Researcher: The target is CXXC motif containing zinc binding protein from Amniota, possibly a single domain of it: MGKIALQLKATLENVTNLRPVGEDFRWYLKMKCGNCGEISEKWQYIRLMDSVALKGGRGSASMVQKCKLCARENSIDILSSTIKAYNAEDNEKFKTIVEFECRGLEPVDFQPQDWTDYDEKAQESVGIFEVTHQFVKC

The starting design is a 76-residue minibinder: MSWEEIYAEGRELLKNGEIEAAENFFVSEAKKAAESEEIKEEAEKILNKAKKYLKEGEHINSLMYFNSALREAFGQ

Folding the sequences together gives this model.
Amino acid sequence: MGKIALQLKATLENVTNLRPVGEDFRWYLKMKCGNCGEISEKWQYIRLMDSVALKGGRGSASMVQKCKLCARENSIDILSSTIKAYNAEDNEKFKTIVEFECRGLEPVDFQPQDWTDYDEKAQESVGIFEVTHQFVKC
Amino acid sequence: MSWEEIYAEGRELLKNGEIEAAENFFVSEAKKAAESEEIKEEAEKILNKAKKYLKEGEHINSLMYFNSALREAFGQ
């Protein structure tokens, strides 16, 4: 049980304030069971809008899942107050963009994307490149 | 065609300034892939949000939602 930070590092071109903009934004993750180490074969997603009550009056989580291998009931919660934009000043540096409260579901992979956009009329290039990520216990 | 290949192609269309073509491509491929009416309805909700961002010029946010729509449609 504990907090895990997702850190992003990217090269930005003419872009700033990169952040999810809705409670329905899907954080696609691969998860590991903290008890037995089983890692999900498929990508799963969690959203701020999803809330599942935890037993014993311990509040809620974004997802509760029973491990297929060891049957342990695990949970993960998106800590909404920790969501931060990746800004131009962060360029080419790792920055924490979200933290998760993990009770047995540990994120181990995140699927970021590259893209560019070029407006020939404005002669600008807009894009996010060389995206990498890491998870850090915190 | 896999959902990843569709995403890459639609992103390339958008990168090249073919905004309407990119939108039509994403919408068409997601609807074609959806195997049930329930999946199609959920994908369409996501597609509508992606289209709104695209109309607003928010290309990064639009692509994030097009990606989610494709993954929903393909069961990924």

How does it sit on the target?

Modeller: All structures and binding outcomes here are computed rather than measured. The binder's helix 4 supplies most of the interface. Its Ile60, Leu63 and Met64 cover a hydrophobic patch formed by target Trp115, Ile128 and Phe25, while its Tyr65 hydrogen-bonds to target Asp24 and its Glu72 pairs with target Arg26. From helix 3, binder Lys49 and Glu42 form salt bridges to that same aspartate and arginine, respectively. Helix 1 reaches the target around Asp114 to Thr116.

Researcher: Does the first change, I60M, enhance binding?

Modeller: No, it reduces predicted binding. Binder Ile60 rests against target Trp115 and Ile128, and with methionine the binder has no reliable placement. Both side chains are hydrophobic, so the longer, more flexible shape may be the difficulty.

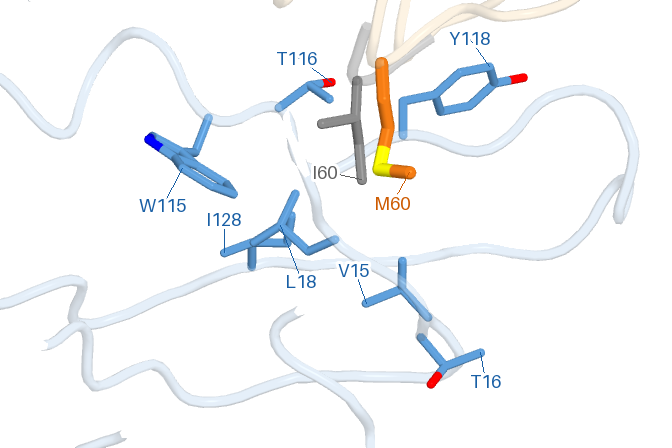
I60M is shown near target Trp115 and Ile128, with the old side chain gray, the new one orange and target residues blue. Throughout, dashed lines are the polar contacts of just the one model drawn; the text counts only contacts that most of the models share.

Researcher: Does the I60S variant lose affinity?

Modeller: Yes, a large loss is predicted, and the binding pose becomes uncertain. Serine is small and polar, so it probably cannot cover target Trp115 and Ile128 as isoleucine does.

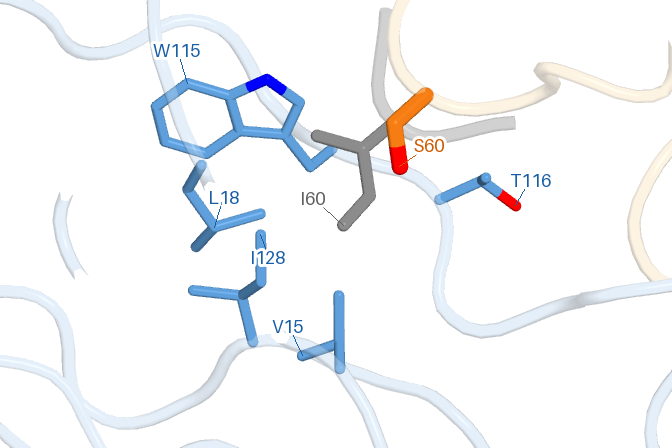
I60S is shown with target Leu18, Trp115 and Ile128.

Researcher: Does E35D+K49L hurt binding?

Modeller: Yes, it badly hurts predicted binding, leaving no dependable pose. Binder Glu35 is in a loop with no lasting target contact, whereas Lys49 pairs with target Asp24. Leucine offers that carboxylate no polar partner, a plausible cause, although this step does not separate the two changes.

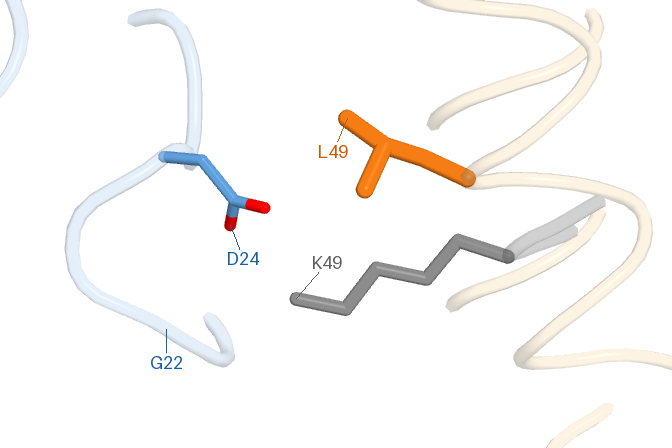
K49L is shown beside target Gly22 and Asp24.

Researcher: Does K15Y enhance binding?

Modeller: No, it sharply reduces modelled binding. Binder Lys15, on helix 1, lies against target Thr116. A rigid ring may fit this edge less easily than a flexible lysine, but the variant's placement is too uncertain to confirm that.

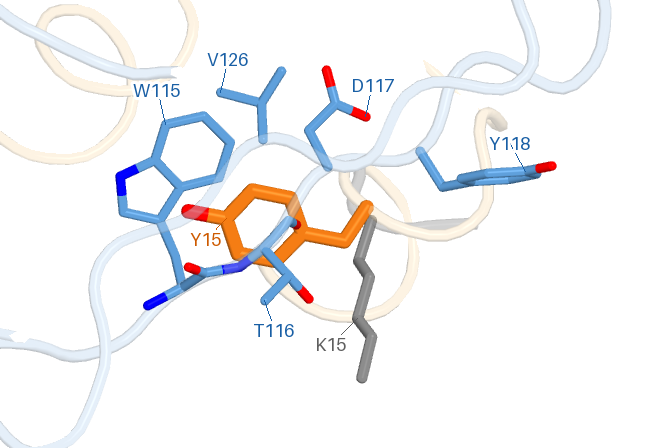
K15Y is laid onto the earlier design's pose, near target Thr116, Asp117 and Tyr118.

Researcher: Does the L14H+E72T variant lose affinity?

Modeller: Yes, predicted affinity falls steeply, and no clear pose emerges. Binder Leu14, on helix 1, only grazes target Asp117, while Glu72 forms a salt bridge with target Arg26. Short, neutral threonine cannot replace that bridge, though the histidine may also contribute to the loss.

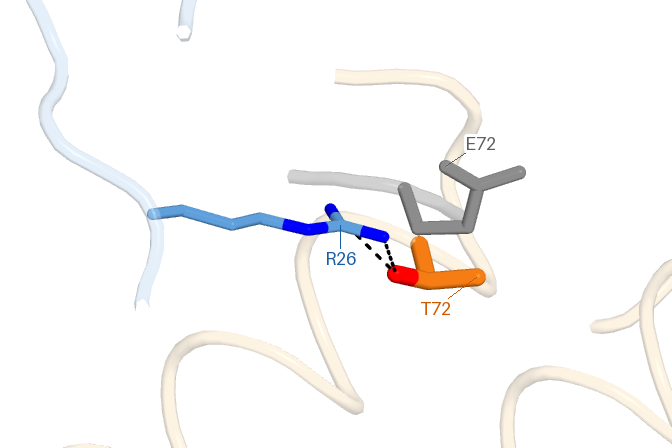
E72T is shown with target Arg26.

Researcher: Does I60V hurt binding?

Modeller: Yes, it hurts predicted binding. Valine keeps the contact with target Trp115 but loses the one with Ile128. It is branched like isoleucine but a carbon smaller, and apparently falls short in this pose.

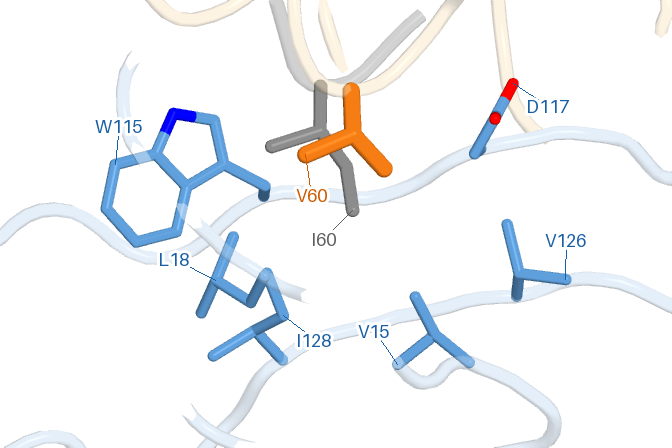
I60V is shown among target Leu18, Trp115 and Ile128.

Researcher: Does Y53Q+E72S enhance binding?

Modeller: No, computed binding is much weaker, with no trustworthy pose. The binder gives up both the Tyr53 ring on helix 3, which leans on target Val21, and the charge facing target Arg26. Either loss could matter.

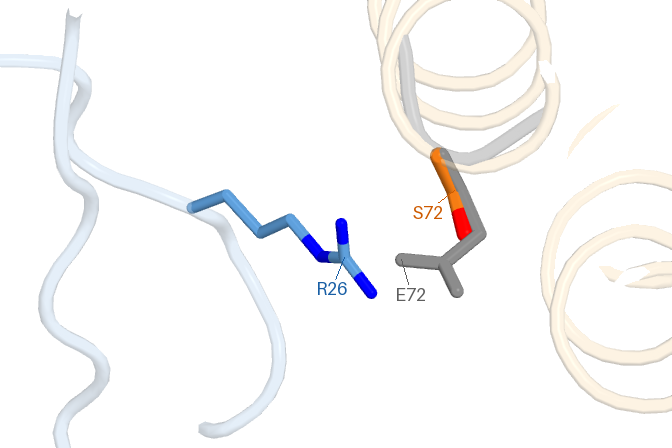
E72S is laid onto the earlier design's pose beside target Arg26.

Researcher: Does the Y65D variant lose affinity?

Modeller: Yes, a great deal in the prediction. Binder Tyr65 both lies against target Asp24 and hydrogen-bonds to it. Aspartate removes the ring and would probably repel that carboxylate, although the variant cannot be placed with confidence.

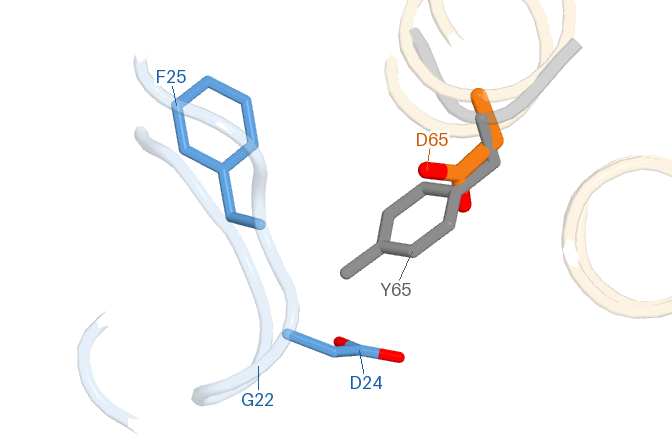
Y65D is shown near target Gly22, Asp24 and Phe25.

Researcher: Does Y65Q hurt binding?

Modeller: Yes, it severely hurts predicted binding, and the pose is again unresolved. Glutamine is neutral and can donate hydrogen bonds, so repulsion cannot explain both results. The surface around target Asp24 seems to need tyrosine's ring and reach.

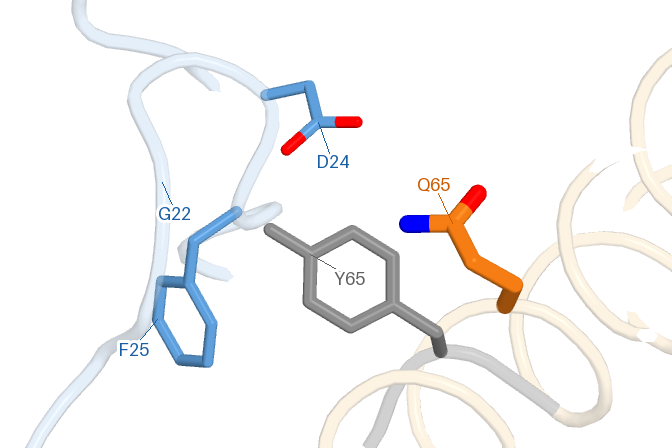
Y65Q is shown near target Gly22, Asp24 and Phe25.

Researcher: Does L63K+E72L enhance binding?

Modeller: No, it greatly reduces expected binding and leaves the placement in doubt. Binder Leu63, which touches target Trp115, becomes charged, while Glu72 loses the charge that pairs with target Arg26. Every pair that replaces Glu72 has fared badly so far, which suggests a role for it without isolating one.

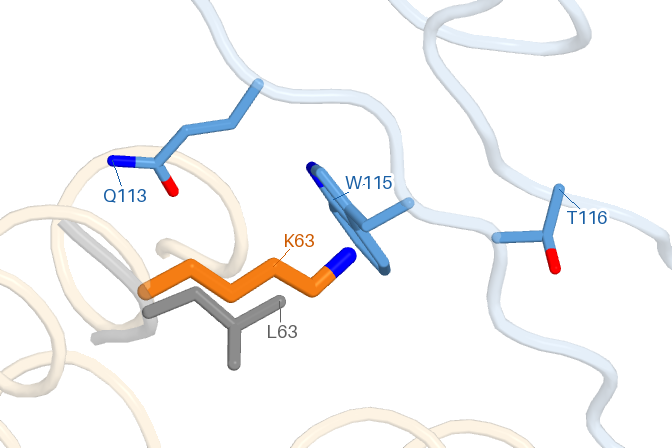
L63K is laid onto the earlier design's pose, near target Gln113, Trp115 and Thr116.

Researcher: Does the I46E variant lose affinity?

Modeller: Yes, predicted affinity is lost. Binder Ile46, on helix 3, just brushes target Arg26. Glutamate could in principle pair with that arginine, but no reliable pose supports this, and the contacts leave the loss unexplained. The working design is still the starting sequence.

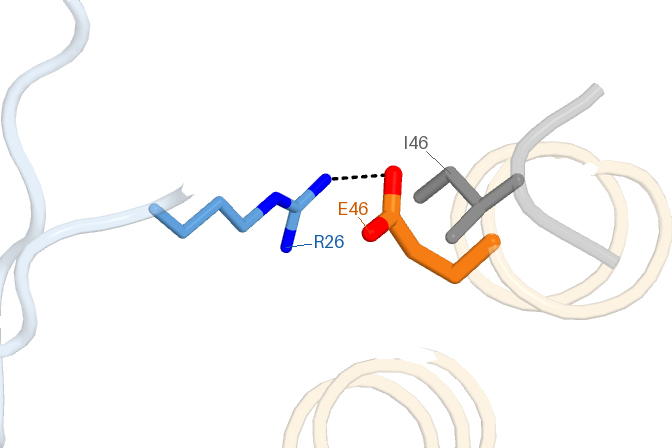
I46E is shown with target Arg26.

Researcher: Does K49S hurt binding?

Modeller: No, it helps predicted binding greatly, and this variant becomes the working design. The salt bridge to target Asp24 gives way to a hydrogen bond from serine. Binder Tyr65 now lies against target Phe25 and hydrogen-bonds to its backbone, and binder Glu42 gains a salt bridge to target Arg47, though binder Asn67 loses touch with target Gln113. A short polar residue may let the helices settle closer while still satisfying Asp24, which leucine cannot do.

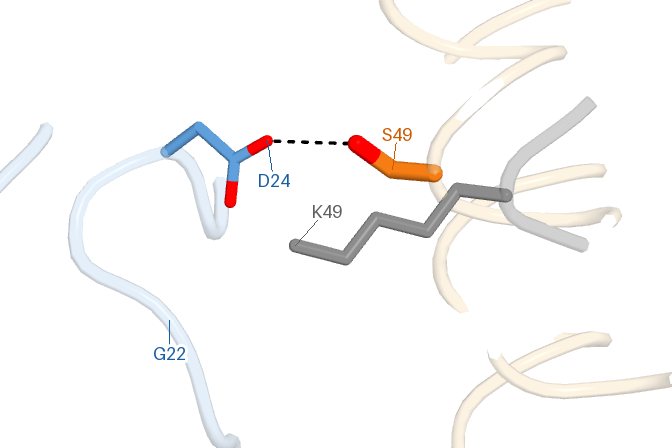
K49S is shown beside target Gly22 and Asp24.

Researcher: On that background, does M64F enhance binding?

Modeller: No, predicted binding is about the same, so methionine stays. Phenylalanine keeps the contact with target Phe25 but trades Trp115 for Gln113, which binder Asn67 also touches and hydrogen-bonds to. The gains and the loss appear to balance.

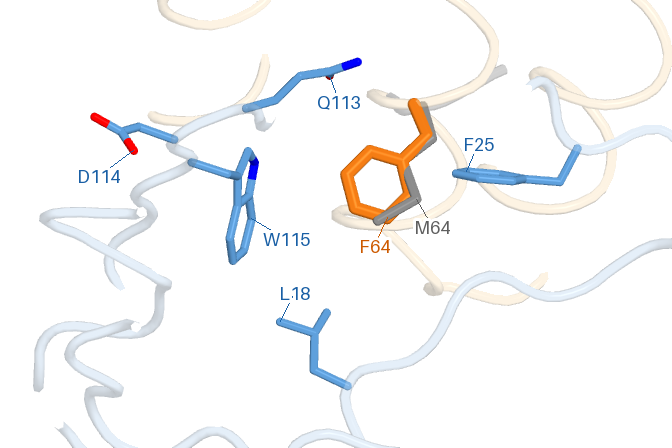
M64F is shown among target Phe25, Gln113 and Trp115.

Researcher: Does the E72N variant lose affinity?

Modeller: Yes, the predicted loss is large, with no settled pose. Binder Glu72 lies along target Arg26 and forms a salt bridge with it, which shorter, neutral asparagine cannot do. This step isolates the position and supports the inference that losing the glutamate also harms the earlier pairs.

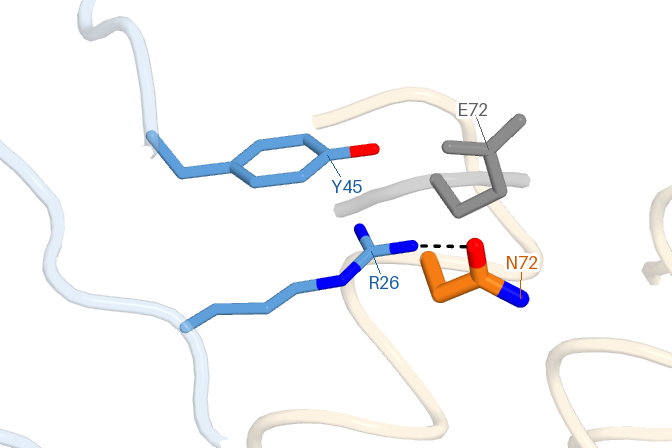
E72N is shown with target Arg26 and Tyr45.

Researcher: Does S49K+R71G hurt binding?

Modeller: Yes, it hurts modelled binding, and neither change is kept. Binder Lys49 regains its bridge to target Asp24, but Glu42 loses its bridges to target Arg26 and Arg47, and Tyr65 its bond to the target Phe25 backbone. On helix 4, glycine drops the binder's hydrogen bond to target Gln111 and hardly reaches Tyr28, while binder Trp3 picks up contacts with both and with target Trp43. Undoing the serine could account for the decline alone, so the worth of binder Arg71 remains unclear.

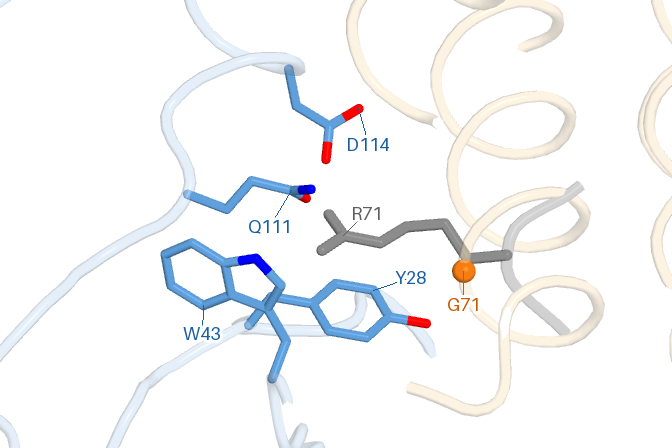
R71G is shown near target Tyr28, Trp43 and Gln111.

Researcher: Does Y53W+L63N enhance binding?

Modeller: Yes, it enhances predicted binding, and both changes enter the working design. The larger ring of binder Trp53 keeps target Val21 and extends to Gly22, and binder Asn61 gains a hydrogen bond to the Val21 backbone. By now binder Leu63 has no consistent target contact, and its asparagine replacement lightly touches target Asp117. Binder Glu72 loses its packing against target Arg26. Broader coverage of the target loop may help, but neither change can take the credit alone.

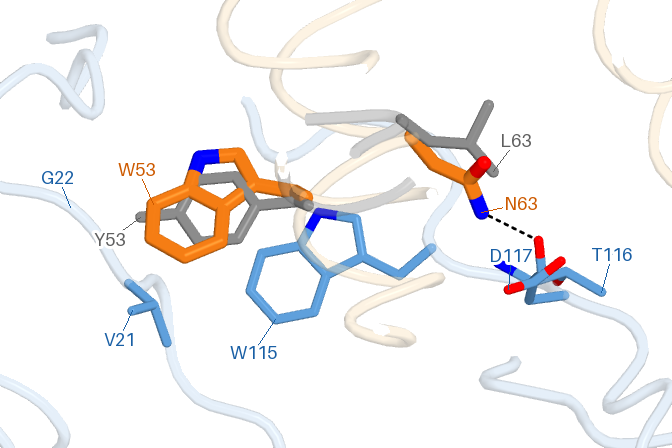
Y53W+L63N is shown with target Val21, Gly22, Trp115 and Asp117.

Researcher: Does I60V lose affinity in this setting?

Modeller: No, predicted affinity is roughly preserved, and the working design keeps isoleucine. Binder Ile60 now sits against target Leu18 and Ile128. Valine holds both and adds target Asp117, while binder Glu72 regains its packing against target Arg26. Unlike before, valine reaches Ile128, which may be why it is tolerated.

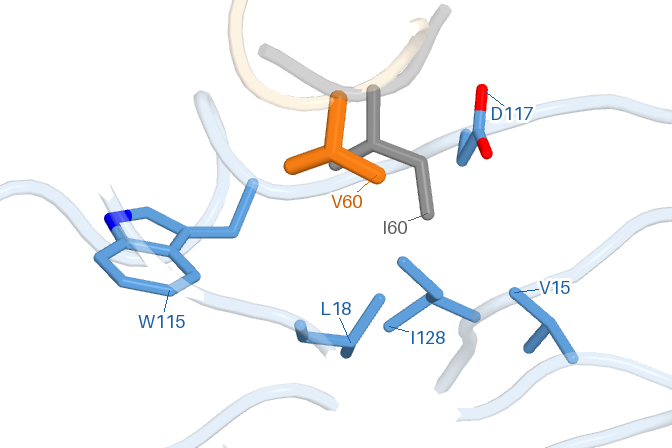
I60V is shown among target Leu18, Asp117 and Ile128.

Researcher: Does E4Q hurt binding?

Modeller: No, it helps predicted binding and is carried forward. Neither glutamate nor glutamine at this helix 1 position keeps contact with the target. Elsewhere, binder Asn67 gains a hydrogen bond to target Asp114, and binder Glu72 lies against target Arg26 again. Removing a negative charge might ease the approach to an acidic stretch of the target, but the contacts give no direct explanation.

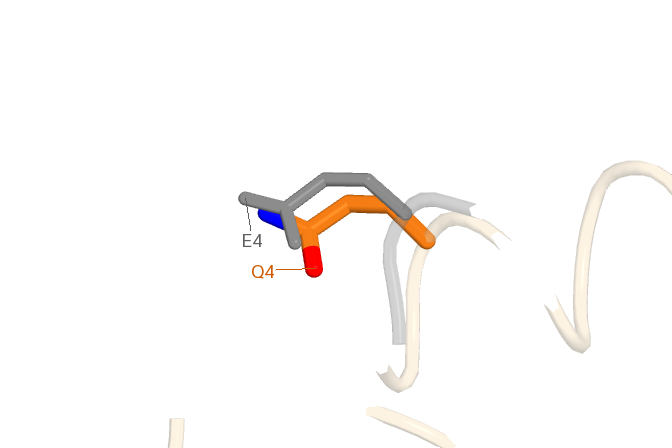
E4Q is shown with no target residue close enough to be drawn.

Researcher: Which design is best overall?

Modeller: The one carrying E4Q+K49S+Y53W+L63N: MSWQEIYAEGRELLKNGEIEAAENFFVSEAKKAAESEEIKEEAEKILNSAKKWLKEGEHINSNMYFNSALREAFGQ

It is predicted to bind far better than the start, and its interface is modelled with confidence. Binder Asn63 now hydrogen-bonds to target Asp117. On helix 1, Arg11, Glu12 and Lys15 form salt bridges with target Asp117, Lys121 and Glu120, respectively, although Glu12 also lies near the like-charged Glu120.

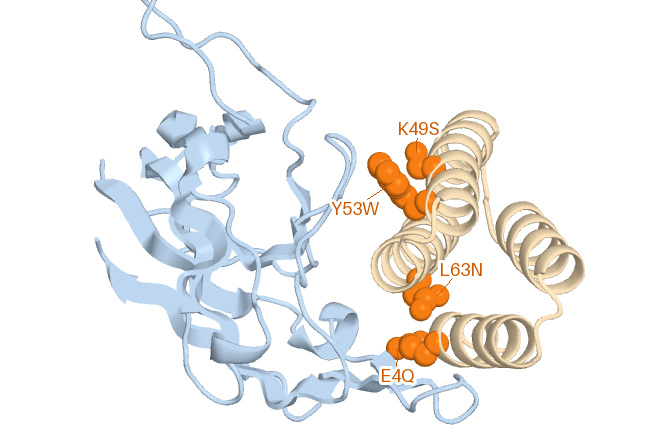
The final complex is shown with the target pale blue, the binder pale orange and the side chains that differ from the start as orange spheres.

Researcher: What does this target want from a binder?

Modeller: The predictions favor an interface built around target Asp24, Phe25 and Arg26. On the binder, that means tyrosine at 65 for packing and hydrogen bonds, glutamate at 72 for the arginine, and a small polar serine at 49, which outperforms a salt-bridging lysine. They also favor a branched hydrophobic residue at 60 that reaches target Ile128, with isoleucine the safest choice, and either methionine or phenylalanine at 64 against target Phe25. Tryptophan at 53 and asparagine at 63 are favored as a pair, and glutamine at 4 seems to help indirectly.

They argue against removing the charge at binder position 72 or the ring at 65, and against methionine or serine at 60, tyrosine at 15 and glutamate at 46. Leucine at 49 is suspect too, though it appears only alongside another change.